The binder covers a patch of a bacterial DUF4160 domain-containing protein where a loop rich in histidine and aspartate lies beside strands and a leucine-bearing turn. It is an antibody Fv, with heavy (HC) and light (LC) chains each numbered sequentially. All structures and binding effects here come from computation, not measurement.

Target sequence: MPELSRFYGIVIKMYFGDHDPPHFHAEYAEDRAVINIETLAVLGGRLPPRALGLVAEWAGSRYPAS

Starting design: VH: QVQLVQSGAEVKKPGSSVKVSCKASGGSLEDNAVSWVRQAPGQGLEWMGWIWPYYGVTNYAQKFQGRVIITADESSNTAYMELNSLKSEDTAVYYCAKDHEKIIKKGGKEERRSDIIWGQGTMVTVSS VL: DIVLTQTPLSLPVSLGDQASISCRSSQSLVTRNGNNYLHWYLQKPGQSPKLLIYKASNRASGVPDRFSGSGSGTDFTLKISRVEAEDLGVYFCSQSLDMNQKTFGAGTKLELK

Predicted complex (target, then binder):
């Protein structure tokens, strides 16, 4: 699955699919999380709080509320 | 072409556990989530949970939290669903399903389409 | 949980009839991107379910034009313009708006009169 972005040791990947709301995977060290793009809710897995905060900041800049 | 082949039917006693396998052929499980869905005889469909096999990340429907364990083994290209503390109401056909990307050519153009591939189902009967 | 209510539960038809099946959701299924995360499946006797319509109105690969989906928010409809023998079986709507608590309607059995 192609890497979408990388910052501060965090890797963001997006998977193709039409049946579920848009989501991405975030990787930090051995931690993994599946995150809803629109709500930023963690759908599964976990990240350390600081890594999750950086992911939320990245997502806010890339997918701003219209 | 991708196929999901599930393990055979099982008869279980109440209180025991069952582990159903779902082997992919013609493609990798790692590309997308694998879901587990069950159907009691004459009843509708009930979603149980999903796994992203590459990451081992799971989520379980609240009804099954604490009783279901979904795993995947990359080396055998197989996903598993284990349901513990079986009761008679767990009698059902258990299905695995996954998203599958298809590339279709129309007039020389490639178009990406999503489909869902289902296993053939595994009957689990729980009786005294 | 998001509850999906299908009507009717049984739909007797003659071959060549138009058929219409309703699915109503206890919550809106539309997101900010304008998509409705409501899907339709057909399960023929003795077979696994198969996807017919995804995101309310999109036909899955290989699904004939006689199947169409419509609706938005909480009210959704599946229509079959001319029922053929291979269309008989049970139709389910499902929602994936809540990815962690996906749910299905009870099903509508399309059967011959």
């Amino acid at each position: 699955m192609p890497e979408l972005s990388r910052f501060y040791g965090i890797v963001i990947k997006m998977y193709f699919g039409d049946h579920d709301p848009p989501h991405f995977h975030a990787e930090y060290a051995e931690d993994r999380a599946v995150i809803n793009i629109e709500t930023l809710a963690v759908l599964g897995g976990r990240l350390p709080p600081r890594a999750l905060g950086l992911v939320a900041e990245w997502a806010g800049s890339r997918y701003p509320a219209s | 072409q991708v196929q999901l082949v599930q393990s055979g039917a099982e008869v279980k006693k109440p209180g025991s556990s069952v582990k159903v396998s779902c082997k992919a052929s013609g493609g990798s499980l790692e590309d997308n989530a694998v879901s587990w869905v069950r159907q009691a005889p004459g009843q509708g469909l009930e979603w149980m949970g999903w796994i992203w096999p590459y990451y081992g990340v799971t989520n379980y429907a609240q009804k099954f939290q604490g009783r279901v364990i979904i795993t995947a083994d990359e080396s055998s290209n197989t996903a598993y669903m284990e349901l513990n503390s079986l009761k008679s109401e767990d009698t059902a056909v258990y299905y695995c399903a996954k998203d599958h990307e298809k590339i279709i050519k129309k007039g020389g153009k490639e178009e990406r389409r999503s489909d869902i591939i289902w296993g053939q189902g595994t009957m689990v009967t729980v009786s005294s | 949980d998001i509850v999906l209510t299908q009507t009717p539960l049984s739909l007797p038809v003659s071959l060549g009839d138009q058929a219409s099946i309703s699915c109503r959701s206890s919550q809106s299924l539309v997101t900010r991107n304008g998509n409705n995360y409501l899907h339709w499946y057909l399960q023929k006797p003795g077979q696994s379910p198969k996807l017919l319509i995804y995101k309310a109105s999109n036909r899955a690969s290989g699904v004939p034009d006689r199947f169409s989906g419509s609706g938005s928010g909480t009210d959704f409809t599946l229509k079959i313009s001319r029922v053929e023998a291979e269309d008989l079986g049970v139709y389910f709507c499902s929602q994936s708006l809540d990815m962690n608590q996906k749910t299905f309607g009870a099903g509508t059995k399309l059967e011959l009169k």

## Step 1: HC 30 and 59

HC Glu30→Leu replaces a residue that grazes target Tyr15, and HC Asn59→Leu one that hydrogen-bonds to the backbone of target Leu43. Predicted binding is reduced, and no reliable pose emerges. Leucine's side chain cannot make that bond, a plausible cost, though neither mutation is tested alone.

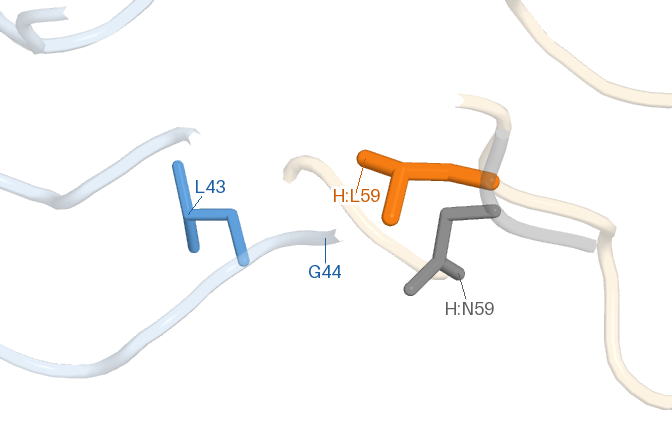
HC Asn59→Leu near target Leu43 and Gly44, with the old side chain gray, the new one orange and the target blue. In every panel, a dashed line is a polar contact in that particular model; some don't hold up in repeat predictions, and the text doesn't count them.

## Step 2: LC 37 and 54

LC Tyr37→Val and LC Tyr54→Met replace rings that lie against the target loop, the first on His19, Asp20 and Pro21, the second on Asp18 and His19. Computed binding goes down sharply, and the binder's placement becomes uncertain. The loop probably needs the broad support of at least one ring.

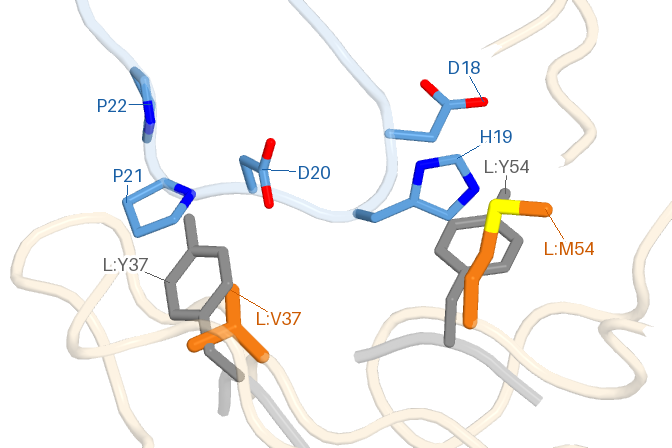
LC Tyr37→Val and Tyr54→Met beside target Asp18 through Pro22.

## Step 3: LC 55 and 100

LC Lys55→Arg alters a contact with target Asp18. LC Asn100→Tyr replaces a residue that touches target Leu43 and hydrogen-bonds to its backbone. The pair is predicted to be very harmful and yields no dependable pose. Arginine keeps the charge, so the bulky tyrosine is the likelier, though unproven, cause.

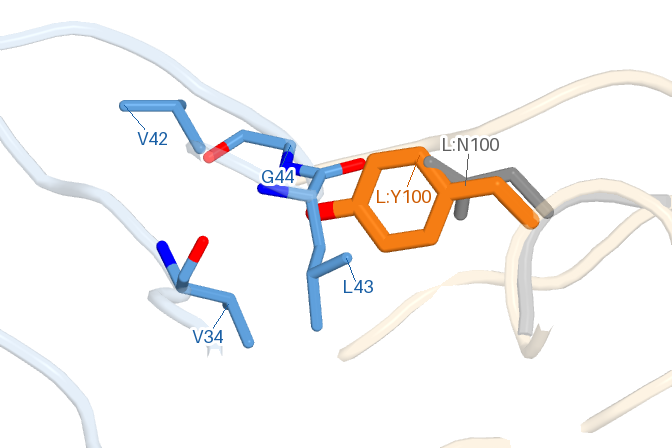
LC Asn100→Tyr, laid onto the earlier design's pose, near target Val34, Val42, Leu43 and Gly44.

## Step 4: HC 114 and LC 100

HC Ser114 touches target Asp18 and hydrogen-bonds to His19, while LC Asn100 holds target Leu43. The mutations HC Ser114→Met and LC Asn100→Asp are computed to be strongly unfavorable, again without a trustworthy pose. Methionine lacks serine's hydroxyl and aspartate lacks asparagine's hydrogen-bond donor, so either could be responsible.

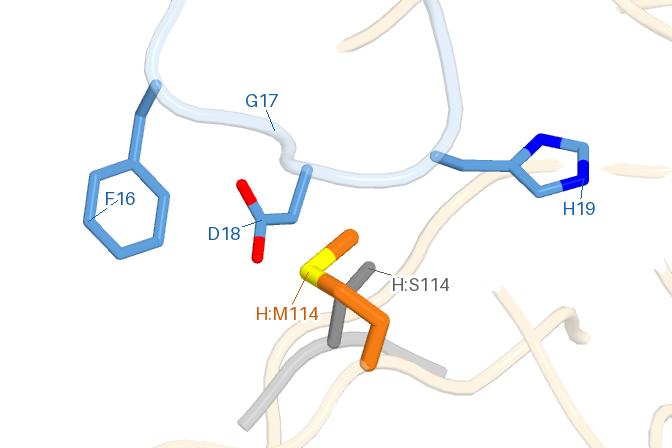
HC Ser114→Met beside target Phe16, Gly17, Asp18 and His19.

## Step 5: HC 32

HC Asn32→Val changes a residue in faint contact with target Tyr15 and Phe16. Predicted binding is essentially unchanged. Valine makes no lasting contact, suggesting that this position contributes little here. The starting design remains the running best.

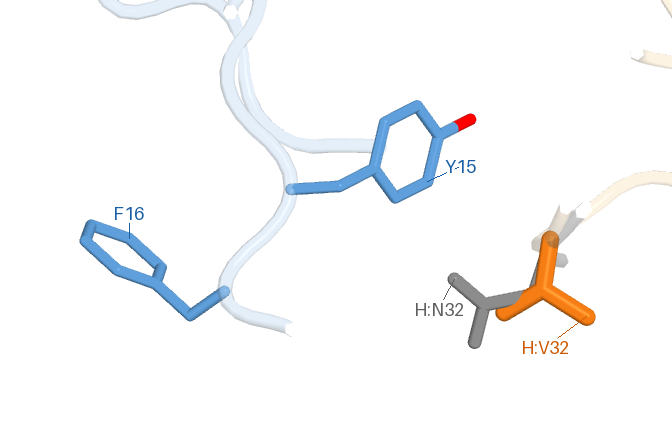
HC Asn32→Val near target Tyr15 and Phe16.

## Step 6: HC 59 and 101

HC Asn59→Leu again removes the bond to the target's Leu43 backbone, now alongside HC Glu101→Arg, at a residue resting on target Phe16. Computed binding goes down, with the pose unresolved. The resemblance to step 1 casts suspicion on Leu59 without isolating it.

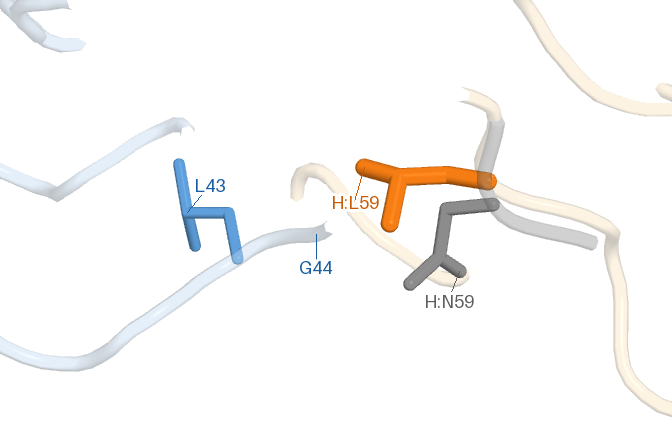
HC Asn59→Leu beside target Leu43 and Gly44.

## Step 7: LC 32

LC Arg32→Gly removes a side chain that leans on target Glu38. The mutation is predicted to be harmful. Glycine only brushes Glu38, so the likely cost is lost packing and a lost positive charge near that acid, perhaps with a floppier binder loop.

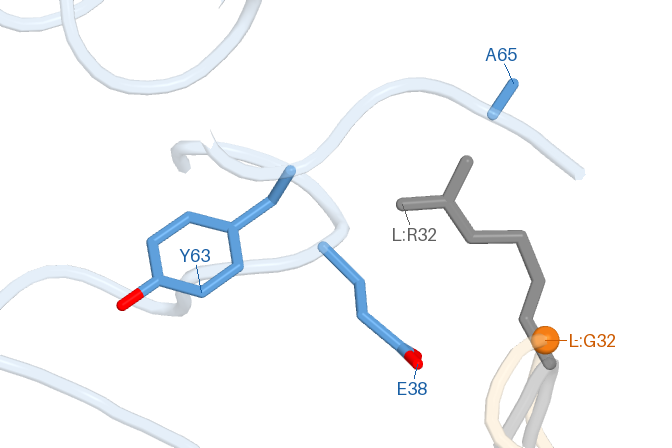
LC Arg32→Gly with target Glu38, Tyr63 and Ala65.

## Step 8: HC 52 and 116

HC Trp52→Tyr changes a ring lying on target Tyr15, His23 and His25, and HC Ile116→Trp enlarges a residue touching target His19. Predicted binding is greatly improved, and this becomes the running best.

Tyr52 hydrogen-bonds to target His23 and contacts Met1, His25 and Val34, while Trp116 rests against target His19. Elsewhere, LC Tyr41 bonds to target His19, LC Lys55 forms a salt bridge with Asp18, and the LC Arg32 backbone bonds to Glu38. A hydroxyl for one histidine and a broad ring for another may both help, but their shares cannot be separated.

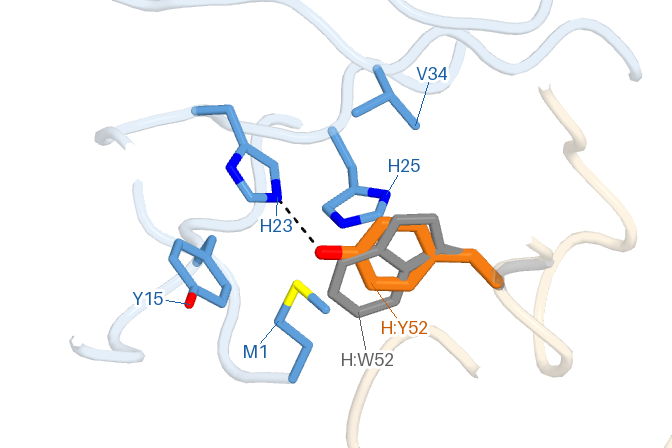
HC Trp52→Tyr among target Met1, Tyr15, His23, His25 and Val34.

## Step 9: HC 55 and 99

HC Tyr55→Asp replaces a ring that contacts target His25, Glu27 and Arg32 and hydrogen-bonds to Glu27. HC Asp99→Glu lengthens a residue now bonded to target Tyr15. Computed binding goes up, and both mutations join the running best.

Asp55 hydrogen-bonds to target His25 and sits against Arg32, whose charge should suit it. Glu99 reaches target Gly17 and bonds to His19 and to the backbone of Asp18 and His19. Either the charge match or the longer reach could explain the gain.

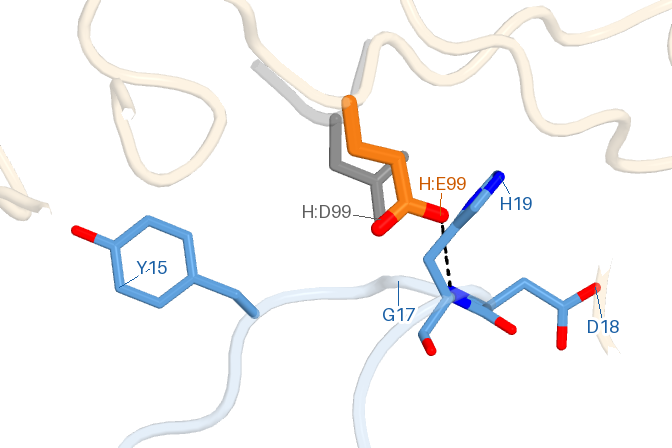
HC Asp99→Glu with target Tyr15, Gly17, Asp18 and His19.

## Step 10: HC 33

HC Ala33→Lys puts a long cation where alanine has no regular target contact. It is predicted to be harmless but no help, and is not kept. Lysine forms a salt bridge with target Asp20, whose benefit may be cancelled by the cost of shedding water.

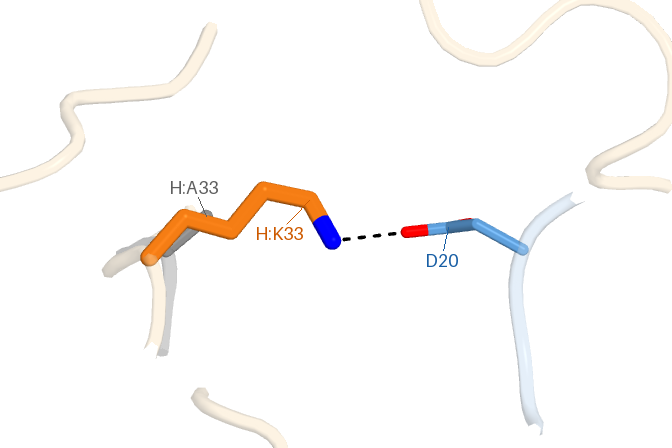
HC Ala33→Lys and target Asp20.

## Step 11: LC 96

LC Ser96→Asp changes a residue that touches target Asp20 and hydrogen-bonds to the His19 backbone. Predicted binding is severely reduced. The new carboxylate sits close to target Asp20, and the bonds from both position 96 and LC His39 to the His19 backbone disappear. Repulsion between the acids probably disturbs the loop's seating.

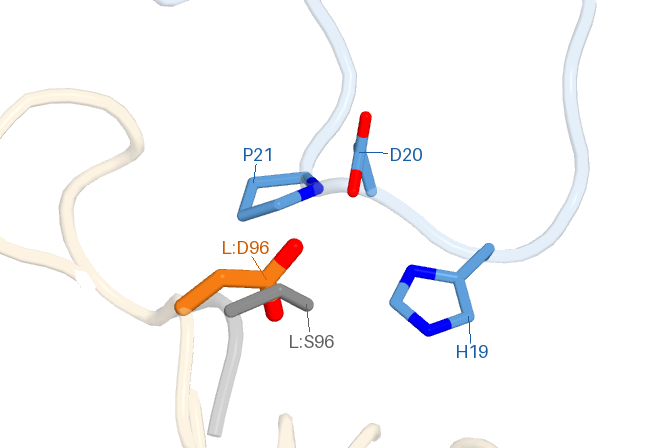
LC Ser96→Asp beside target His19, Asp20 and Pro21.

## Step 12: HC 99 and LC 96

HC Glu99→Pro removes hydrogen bonds to target Asp18 and His19, and LC Ser96→Ala removes one to the His19 backbone. Predicted binding is about the same, and the running best stands.

Both new residues touch the target only lightly. New bonds from HC Asp31 to the target's Met1 backbone and from HC Asn32 to Tyr15 may compensate. This suggests that step 11 suffers more from added charge or bulk than from losing serine's hydroxyl.

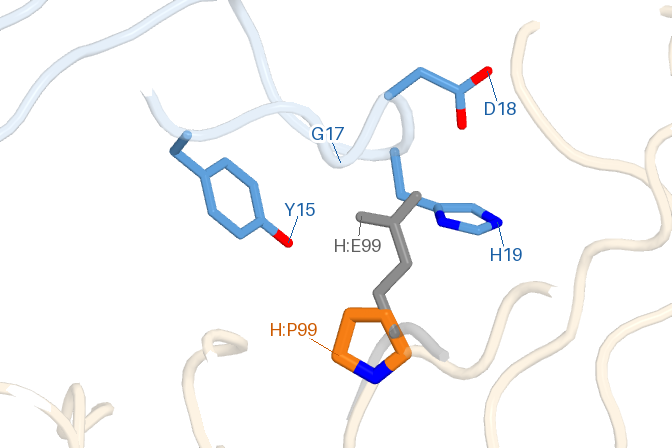
HC Glu99→Pro near target Tyr15, Gly17, Asp18 and His19.

## Step 13: HC 52 and LC 39

HC Tyr52→His shrinks a ring that contacts target Tyr15 and His25 and bonds to His23. LC His39→Asp replaces a residue that touches target His19 and bonds to its backbone. Together they are computed to be unfavorable.

HC His52 keeps only target His25, LC Asp39 loses hold of the target, and LC Ser96 loses its backbone bond. Either site could account for the decline.

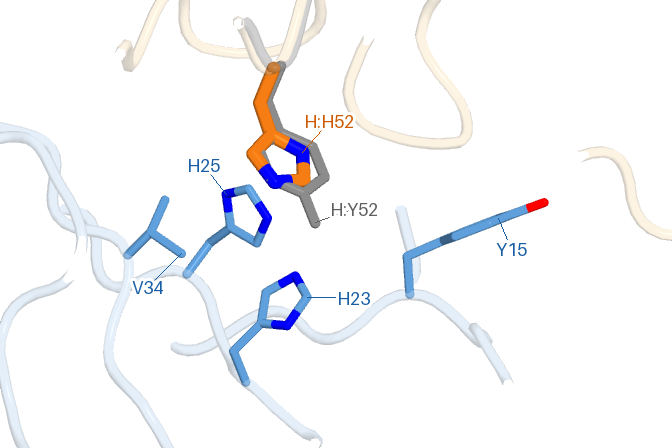
HC Tyr52→His with target Tyr15, His23, His25 and Val34.

## Step 14: LC 102

LC Lys102→Tyr replaces a salt-bridge partner of target Asp20. The mutation is predicted to be helpful and enters the running best. Tyrosine hydrogen-bonds to target Asp20 and lays its ring against His19, while HC Glu99 gains a bond to target Tyr15. Keeping a polar partner for the acid while adding packing appears to be worth more than the charge.

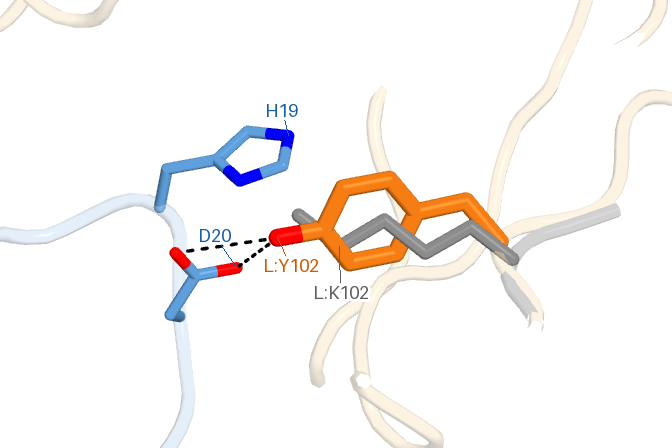
LC Lys102→Tyr beside target His19 and Asp20.

## Step 15: HC 52 and LC 96

HC Tyr52→Met removes a ring that contacts target Met1, His23, His25 and Val34 and bonds to His23. LC Ser96→Asn enlarges a residue bonded to the target's His19 backbone. Computed binding goes down steeply.

Met52 retains most of the packing but not the hydrogen bond. Asn96 adds bonds to target His19 and Asp20, yet HC Trp50 loses target Val34 and LC Arg32 loses Glu38. Crowding at 96 may shift the binder, or the missing tyrosine may be the cause.

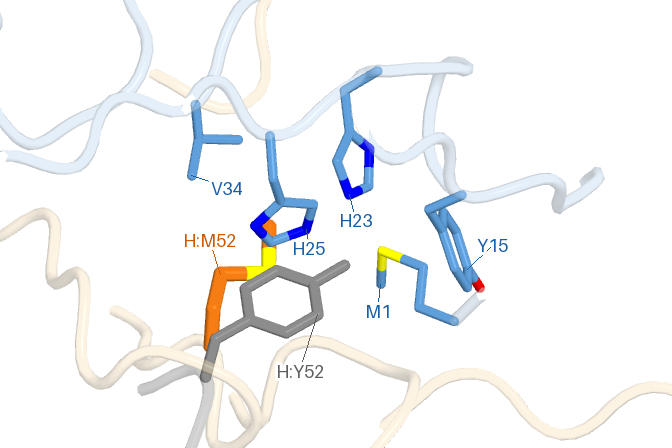
HC Tyr52→Met among target Met1, Tyr15, His23, His25 and Val34.

## Step 16: HC 33

HC Ala33→Lys is tried with LC Tyr102 present, again replacing an alanine with no stable target contact. This time predicted binding is reduced. The salt bridge to target Asp20 forms as before, but HC Trp50 loses target Val34, Tyr52 loses packing on His23, and Glu99 loses its bond to Tyr15. Lysine may be harder to accommodate with tyrosine also engaging Asp20.

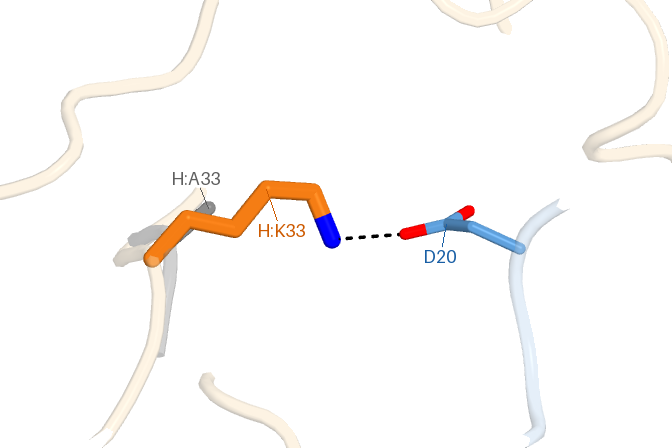
HC Ala33→Lys near target Asp20.

## What the target wants

The best design is that of step 14, carrying HC Trp52→Tyr, Tyr55→Asp, Asp99→Glu and Ile116→Trp with LC Lys102→Tyr. Its modelled interface is confident, and its predicted binding is much improved over the start.

Final design: VH: QVQLVQSGAEVKKPGSSVKVSCKASGGSLEDNAVSWVRQAPGQGLEWMGWIYPYDGVTNYAQKFQGRVIITADESSNTAYMELNSLKSEDTAVYYCAKEHEKIIKKGGKEERRSDWIWGQGTMVTVSS VL: DIVLTQTPLSLPVSLGDQASISCRSSQSLVTRNGNNYLHWYLQKPGQSPKLLIYKASNRASGVPDRFSGSGSGTDFTLKISRVEAEDLGVYFCSQSLDMNQYTFGAGTKLELK

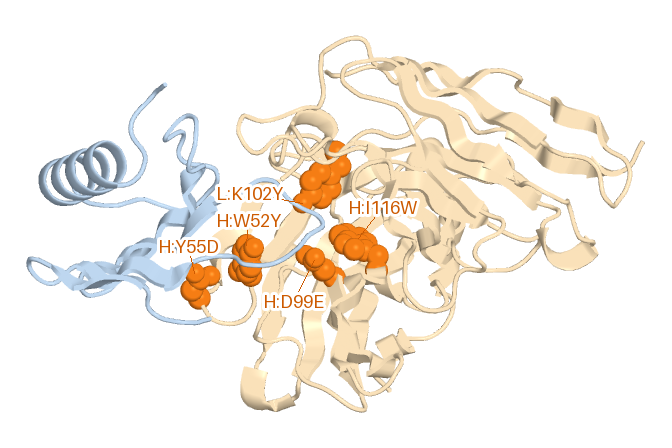
The final complex, with the target pale blue, the binder pale orange and side chains that differ from the start as orange spheres.

The predictions favor aromatic rings around the target's Asp18–Pro21 loop, especially His19, supplied by HC Trp116 and LC Tyr37, His39, Tyr54 and Tyr102. LC Lys55 complements target Asp18, and LC 96 seems best kept small and neutral. Glutamate suits HC 99, although proline is tolerated alongside LC Ala96.

On the strands, the favored design offers HC Tyr52 to target His23 and HC Asp55 to His25 and Arg32. HC Trp50, HC Val57 and LC Met99 give nonpolar cover around target Val34 and Leu43, HC Asn59 bonds to the Leu43 backbone, and LC Arg32 holds Glu38.

The predictions argue against an acid at LC 96, glycine at LC 32 and lysine at HC 33. Replacing HC Asn59, HC Tyr52, LC Asn100 or the LC rings beside the loop also looks risky, though that evidence comes only from paired mutations.